# Editing a minibinder against a RidA family protein

The target is a RidA family protein from Actinomycetota, or possibly one domain of it.

Target sequence: MERTAVNPVTWSQEMGFNQGEIVSGESRTLYISGQTAMSEDGRPEHDGDIAAQLALAADNLEAVLSEADMSLANLVRLNVYTTDVDALFPHYGVLAGRLAAASVSPTTTMLGVTRLAVPGQLVELEGTAVA

Starting design, a 91-residue minibinder: SRREAYELFVLSVRLFRAAAKAIAEGKMLVLRIVDASGRSLAEKRYSLSASSSSAPYYPVGSPEELRRVLRLAREIGRIVPYRIVIEVRPV

The predicted pose of the binder on its target:
Amino acid sequence: MERTAVNPVTWSQEMGFNQGEIVSGESRTLYISGQTAMSEDGRPEHDGDIAAQLALAADNLEAVLSEADMSLANLVRLNVYTTDVDALFPHYGVLAGRLAAASVSPTTTMLGVTRLAVPGQLVELEGTAVA
Amino acid sequence: SRREAYELFVLSVRLFRAAAKAIAEGKMLVLRIVDASGRSLAEKRYSLSASSSSAPYYPVGSPEELRRVLRLAREIGRIVPYRIVIEVRPV
């Protein structure tokens, strides 16, 4: 498997994402459902606390990857949905630091949305991974 | 403000990425505010520790600390042009 970063501009590399990425010769592709701050039992956690929600959502994303015998290093695509972009911004470094520690720069989109499906959830992570 | 939130986002990403590198290399994290010639106008040093159970909140990346850094940079910027430089150095 080969992964080739596509960056006609370089500013995003310092922000931990590639402008594009070509994946060739992968044997498995994992599509990951949106992850929010849900407990193992499907109970929403950390109402009102977007930082704790981001951390748990990231933990849940990593749990799905681990179950597939993958890690954050296998991410090629990341979508970040939030009900409050400005509130998320000072906390995003926690996720960015995990990605940096895994030496991965997935193509990334971050959007503000009116609401998430589960009441009280403020951030949702959606990924695609390859091996 | 939206501008302030975005500045916090950029600073947060830069600091946490540098912190991940500093921890991996056993080094410390240094933030400098520099003038056009690269001369330090202010400097902050951070000692870091890695913990898988507490990794989500590096002390350097707290919103409170990020706001302190931006306030200092803005006060300096009232007098001279500046850049924020983030680097890792041997302990």

The site was a mostly helical surface spanning target residues Gln13 to Gly16 and Asp86 to Ala101. The binder laid its first helix across it, with Pro63 and Leu66 of its second helix alongside. Nothing was measured in a laboratory: every structure and outcome came from a computer prediction. Each design was built from, and compared with, the best design so far, and edits were discarded unless described as kept.

## 1. Ala5Phe/Phe16Leu/Arg17Gln

With Ala5Phe/Phe16Leu/Arg17Gln, computed binding went down sharply, and no reliable complex emerged. Binder Ala5 had touched target Asp86, and Phe16 had covered target Gly93 and Val94. Binder Arg17 had hydrogen-bonded to the backbone of target Gln13 and Glu14. The shorter glutamine may have lacked that reach, though any of the edits could have been responsible.

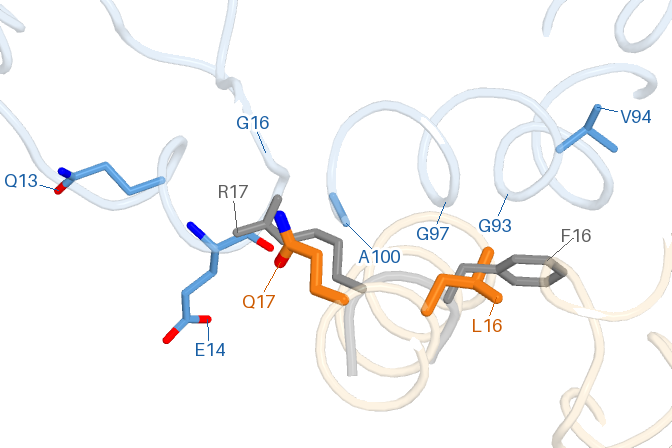
Arg17Gln and Phe16Leu, with old side chains gray, new ones orange, and target residues including Gln13, Glu14, Gly93 and Val94 blue. Each close-up shows one of several predicted models, with close polar atoms joined by dashes; the text counts only contacts that most of the models share.

## 2. Phe9Val/Val13Thr/Pro56Gln

Phe9Val/Val13Thr/Pro56Gln was predicted to be very harmful, leaving the binder's placement uncertain. Binder Phe9 and Val13 had shared target Met15 and Tyr92, while Pro56 had no stable contact. Shrinking one side chain and making the other polar plausibly weakened this hydrophobic cluster.

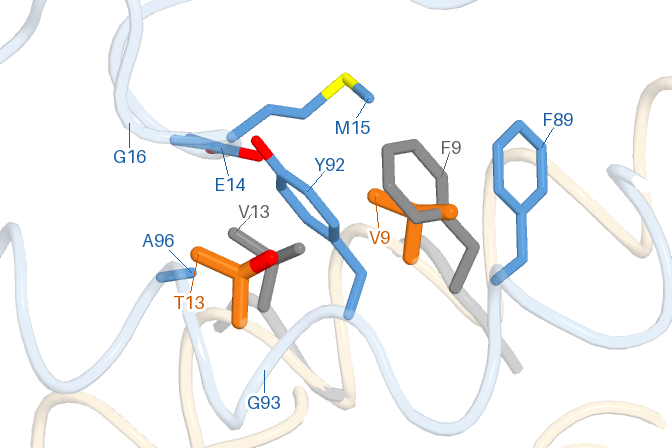
Val13Thr and Phe9Val near target Met15, Phe89, Tyr92 and Ala96.

## 3. Phe9His/Tyr58Leu

Predicted affinity was higher with Phe9His/Tyr58Leu. Binder His9, still a flat ring, stayed against target Phe89 and Tyr92 but gave up Met15. Binder loop position 58 made no lasting contact as either residue, so the contacts did not explain the gain. Both edits were kept in the new best design so far.

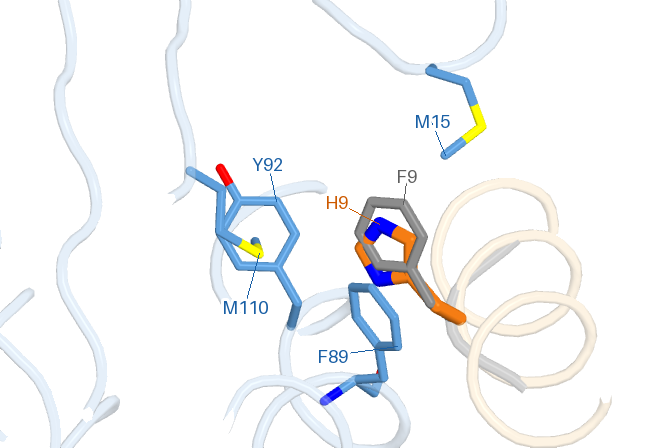
Phe9His among target Met15, Phe89, Tyr92 and Met110.

## 4. His9Phe/Leu66Gln

His9Phe/Leu66Gln lowered predicted affinity. The restored binder Phe9 added target Met15 and Met110 to its aromatic partners. Binder Leu66 had already lost its steady contact, and glutamine made none. Elsewhere, binder Arg17 lost its hydrogen bond to target Gln13. These mixed changes offered no clear cause.

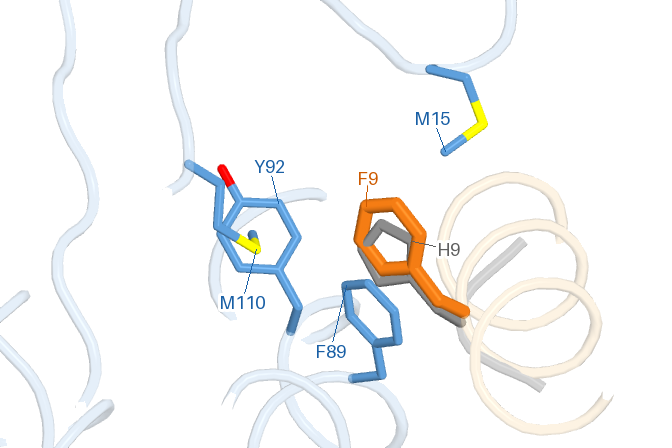
His9Phe facing target Met15, Phe89, Tyr92 and Met110.

## 5. Val13Gln/Phe16Gln/Arg17Lys

For Val13Gln/Phe16Gln/Arg17Lys, predicted affinity was far lower, with no dependable binding position. Binder Val13 had sat among target Met15, Tyr92 and Ala96, an unlikely home for a long polar side chain, and Phe16 had also faced nonpolar surface. Lysine preserved the charge of binder Arg17, but not the branched tip that can donate several hydrogen bonds.

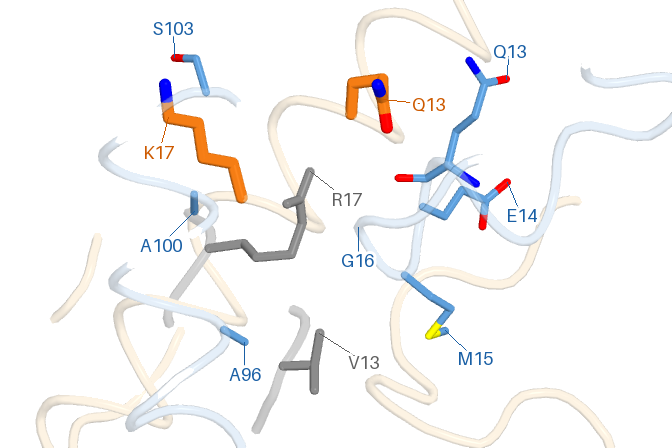
Arg17Lys and Val13Gln beside target Gln13, Glu14, Met15 and Ala96.

## 6. Leu8Tyr/Ser12Leu/Phe16Leu

Leu8Tyr/Ser12Leu/Phe16Leu was predicted to be harmful. Binder Tyr8 still met target Pro90, and Leu16 held target Gly93 while trading Val94 for Ala96. Binder Leu12, lacking serine's hydroxyl, could not hydrogen-bond to the target Pro90 backbone and only grazed the surface. Binder Arg17 also lost both backbone bonds. These losses may have outweighed a new salt bridge from binder Arg2 to target Asp86.

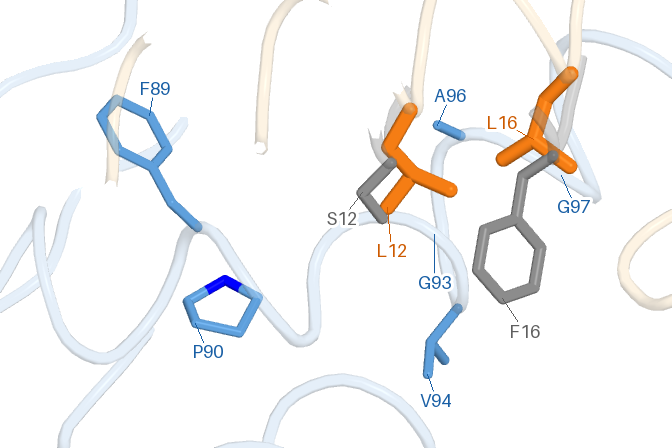
Phe16Leu and Ser12Leu along target Pro90, Gly93, Val94 and Ala96.

## 7. Ala5Leu/Phe16Trp

Computed binding went down with Ala5Leu/Phe16Trp. Both larger side chains retained the old target partners: Asp86 for binder position 5, Gly93 and Val94 for position 16. Binder Arg2 gained a salt bridge to target Asp86, but binder Ser12 and Arg17 lost their bonds to target Pro90 and Gln13, respectively. The extra bulk perhaps kept the helix from seating closely.

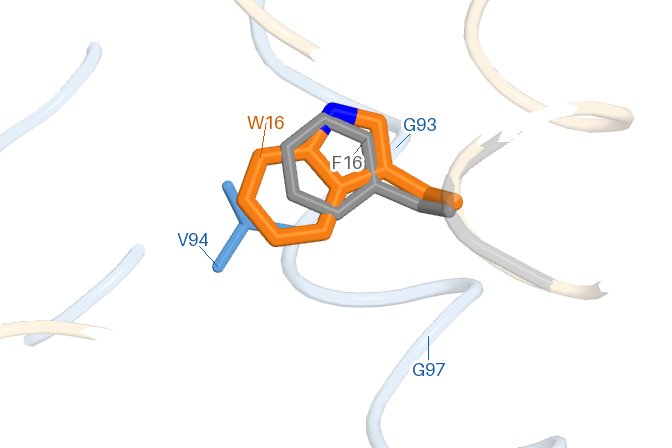
Phe16Trp over target Gly93, Val94 and Gly97.

## 8. His9Glu/Phe16Lys

His9Glu/Phe16Lys brought a large drop in predicted affinity, and the complex could not be modelled with confidence. Binder His9 had rested against target Phe89 and Tyr92, and Phe16 against target Gly93 and Val94. Charged groups are costly to strip of water, and neither patch offered an opposite charge, which could explain the drop.

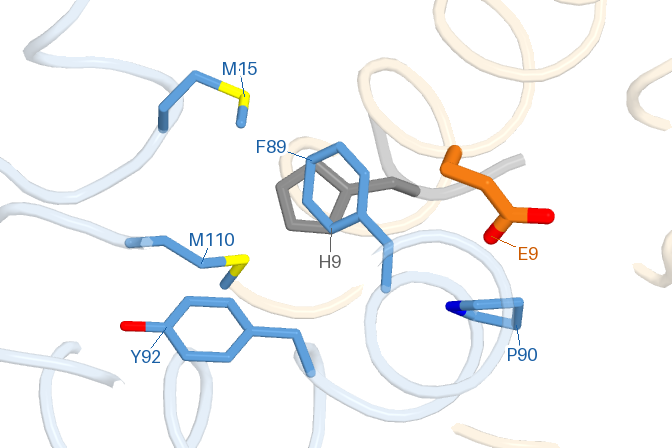
His9Glu next to target Met15, Phe89 and Tyr92.

## 9. Ala5Ile/Val13Phe

Ala5Ile/Val13Phe was predicted to be strongly harmful, and gave no trustworthy arrangement. Both edits enlarged binder residues already in contact, Ala5 with target Asp86 and Val13 with target Met15, Tyr92 and Ala96. Crowding was a likely cause, since hydrophobic bulk helps only where there is room for it.

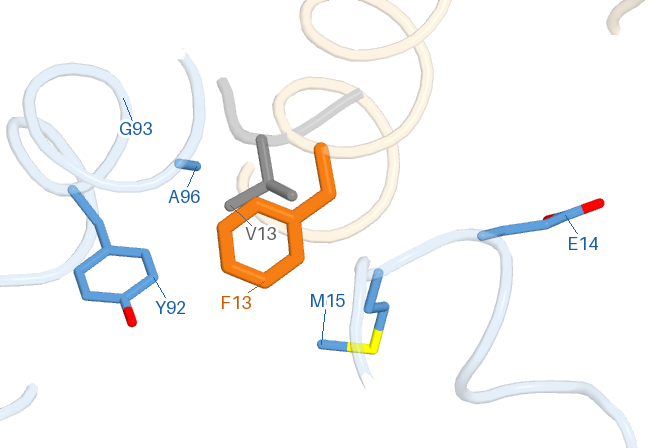
Val13Phe beside target Met15, Tyr92 and Ala96.

## 10. Arg2Gln/Arg14Glu

After Arg2Gln/Arg14Glu, computed binding fell steeply and the binder's position became doubtful. Binder Arg2 had only brushed target Asp86, as binder Arg14 had target Glu14. Charges act at a distance, however, so removing one attraction and turning the other into repulsion may have mattered more than such light contacts suggested.

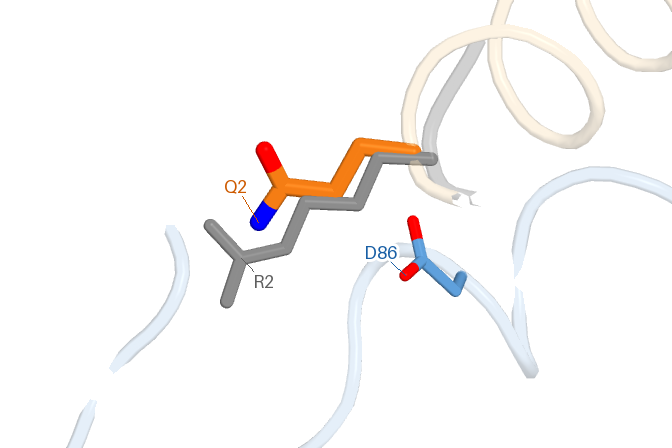
Arg2Gln near target Asp86, with the variant laid onto the earlier design's pose.

## 11. Ala5Val/Leu8Asp/Arg17Asn

Predicted affinity was much lower for Ala5Val/Leu8Asp/Arg17Asn, again without a credible complex. The edits enlarged binder Ala5 beside target Asp86 and put a charge where binder Leu8 had covered target Pro90. Asparagine was also probably too short to make the backbone bonds of binder Arg17. Their separate effects remained unknown.

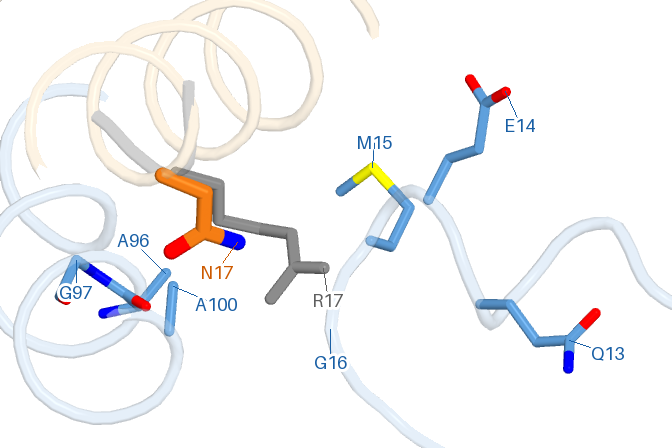
Arg17Asn near target Gln13, Glu14 and Ala100, with the variant overlaid on the earlier design's pose.

## 12. Ala5Pro/Ser12Arg/Tyr57Leu

Ala5Pro/Ser12Arg/Tyr57Leu sent computed binding far down, and the binder shifted on the target. Binder Pro5 lost target Asp86, and Leu57 lost tyrosine's contact with target Val94. Binder Arg12 touched target Pro90 without serine's hydrogen bond. Proline may have distorted the helix, or arginine may have been too large. Binder Arg3 gained a salt bridge to target Asp86, while binder Tyr6 left target Phe89.

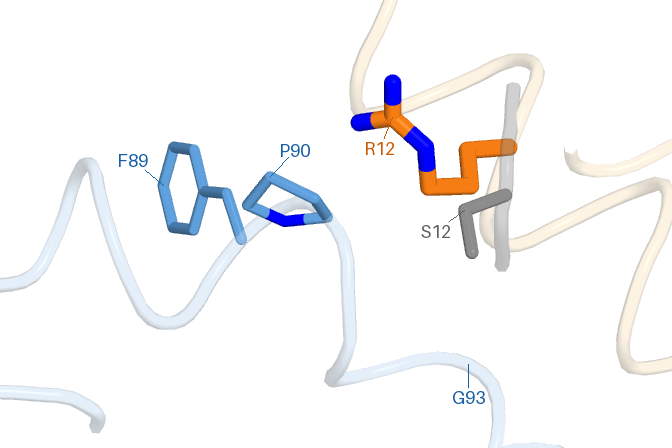
Ser12Arg at target Phe89, Pro90 and Gly93.

## 13. His9Phe/Phe16Gly/Leu66Gln

His9Phe/Phe16Gly/Leu66Gln was predicted to be helpful. Binder Phe9 again reached target Met15, Phe89, Tyr92 and Met110, and Gln66 made no steady contact. Binder Gly16 only skimmed target Gly93 and Gly97, while binder Leu58 gained contact with target Gly93.

This design differed from design 4 only by Phe16Gly, which isolated that edit's benefit in this background. Removing the ring probably let the binder's loop settle onto the target's glycine-rich helix face. Binder Arg17 lost its bond to target Gln13 here too, so that bond appeared dispensable. All three edits were kept in the new best design so far.

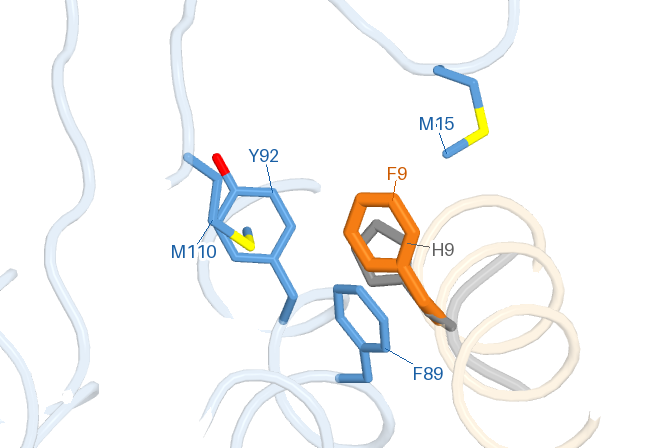
His9Phe against target Met15, Phe89, Tyr92 and Met110.

## 14. Val13Thr/Ser51Gly/Ala55Gln

Val13Thr/Ser51Gly/Ala55Gln was predicted to be harmless, leaving computed binding about level. Binder Thr13, shaped like valine, retained target Met15 and Ala96 but lost Tyr92. In the binder's loop, Gly51 brushed target Arg98 and Gln55 lost alanine's faint contacts. Binder Gln66 gained a hydrogen bond to the target Pro90 backbone, while Leu58 left target Gly93. Gains and losses may have cancelled, and the edits were not kept.

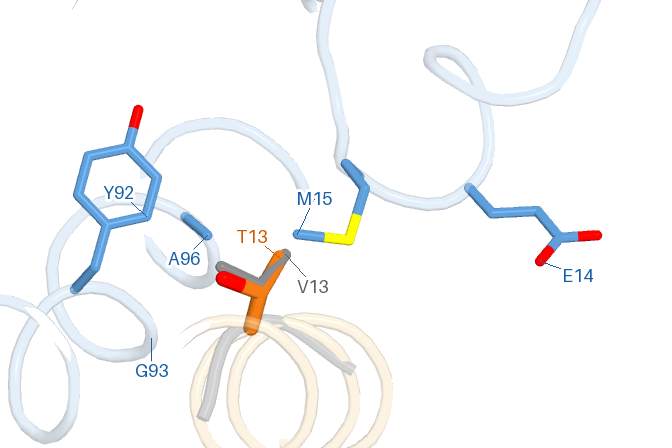
Val13Thr among target Met15, Tyr92 and Ala96.

## 15. Leu8Ala/Pro59Lys

With Leu8Ala/Pro59Lys, predicted affinity was far lower. Binder Ala8 scarcely reached target Pro90, which leucine had covered. Binder position 59 had no stable contact before or after, but losing a rigid proline may have loosened the loop. Despite some new contacts elsewhere, binder Tyr57 left target Ala51 and Leu58 left target Gly93.

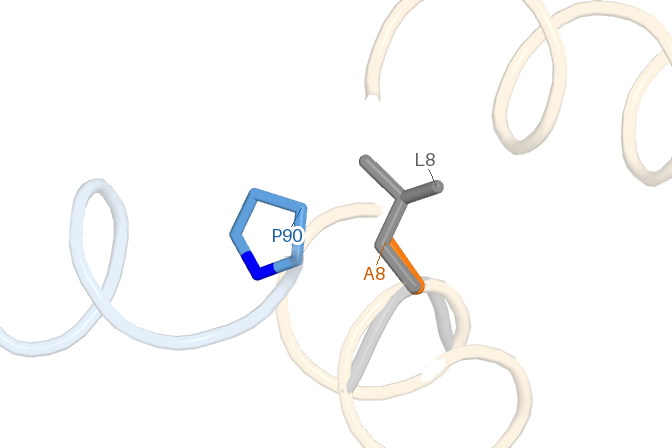
Leu8Ala opposite target Pro90.

## 16. Leu8Ala/Leu15Val

Computed binding went down with Leu8Ala/Leu15Val. Binder position 15 stayed out of steady contact, while Ala8 again gave up most of its hold on target Pro90. The same two loop contacts vanished as in design 15. This pointed to the shared Leu8Ala edit, although it was never tried alone.

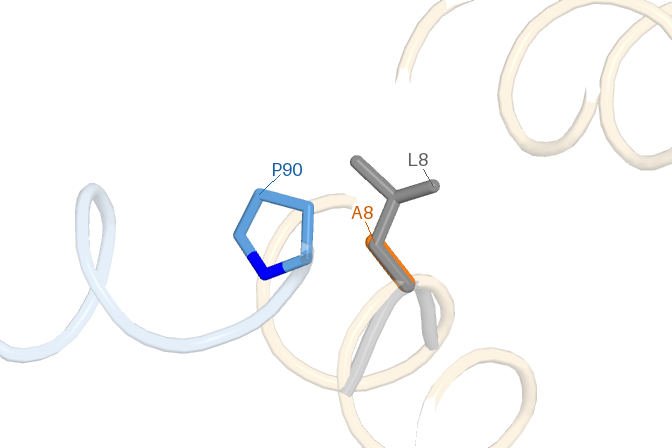
Leu8Ala beside target Pro90.

## What the predictions favor

Design 13 was the best overall, with a confidently modelled interface and far higher predicted affinity than the start. Its net edits were Phe16Gly/Tyr58Leu/Leu66Gln, position 9 having returned to phenylalanine.

Final sequence: SRREAYELFVLSVRLGRAAAKAIAEGKMLVLRIVDASGRSLAEKRYSLSASSSSAPYLPVGSPEEQRRVLRLAREIGRIVPYRIVIEVRPV

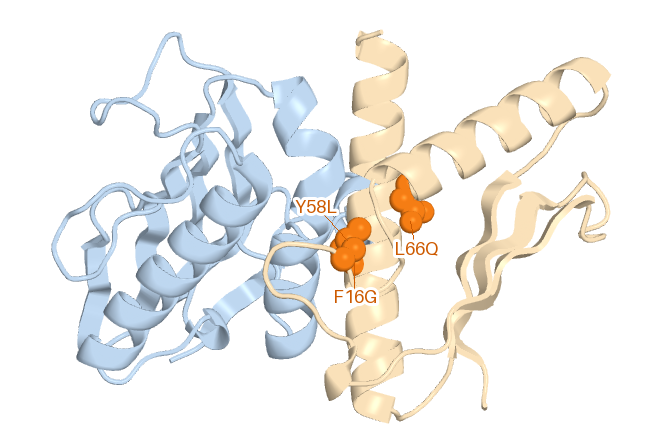
The final complex, with the target pale blue, the binder pale orange, and side chains that differ from the start as orange spheres.

The predictions favor a closely seated first helix. Binder position 9 suits an aromatic ring against target Phe89 and Tyr92, position 13 a compact valine or possibly threonine by target Met15 and Ala96, and position 8 a leucine over target Pro90. Binder Ser12 supplies hydrogen bonds to the backbone of target Pro90 and Gly93, and binder Arg17 to that of target Glu14. The best-isolated preference is glycine over phenylalanine at binder position 16, with binder Leu58 covering target Gly93 and Val94.

Because edits came in groups, the cautions are tentative. The predictions favor avoiding bulk at binder positions 5, 12, 13 and 16, charges against the nonpolar patches, shorter replacements for Leu8 or Arg17, and removal of the arginines near target Asp86 and Glu14.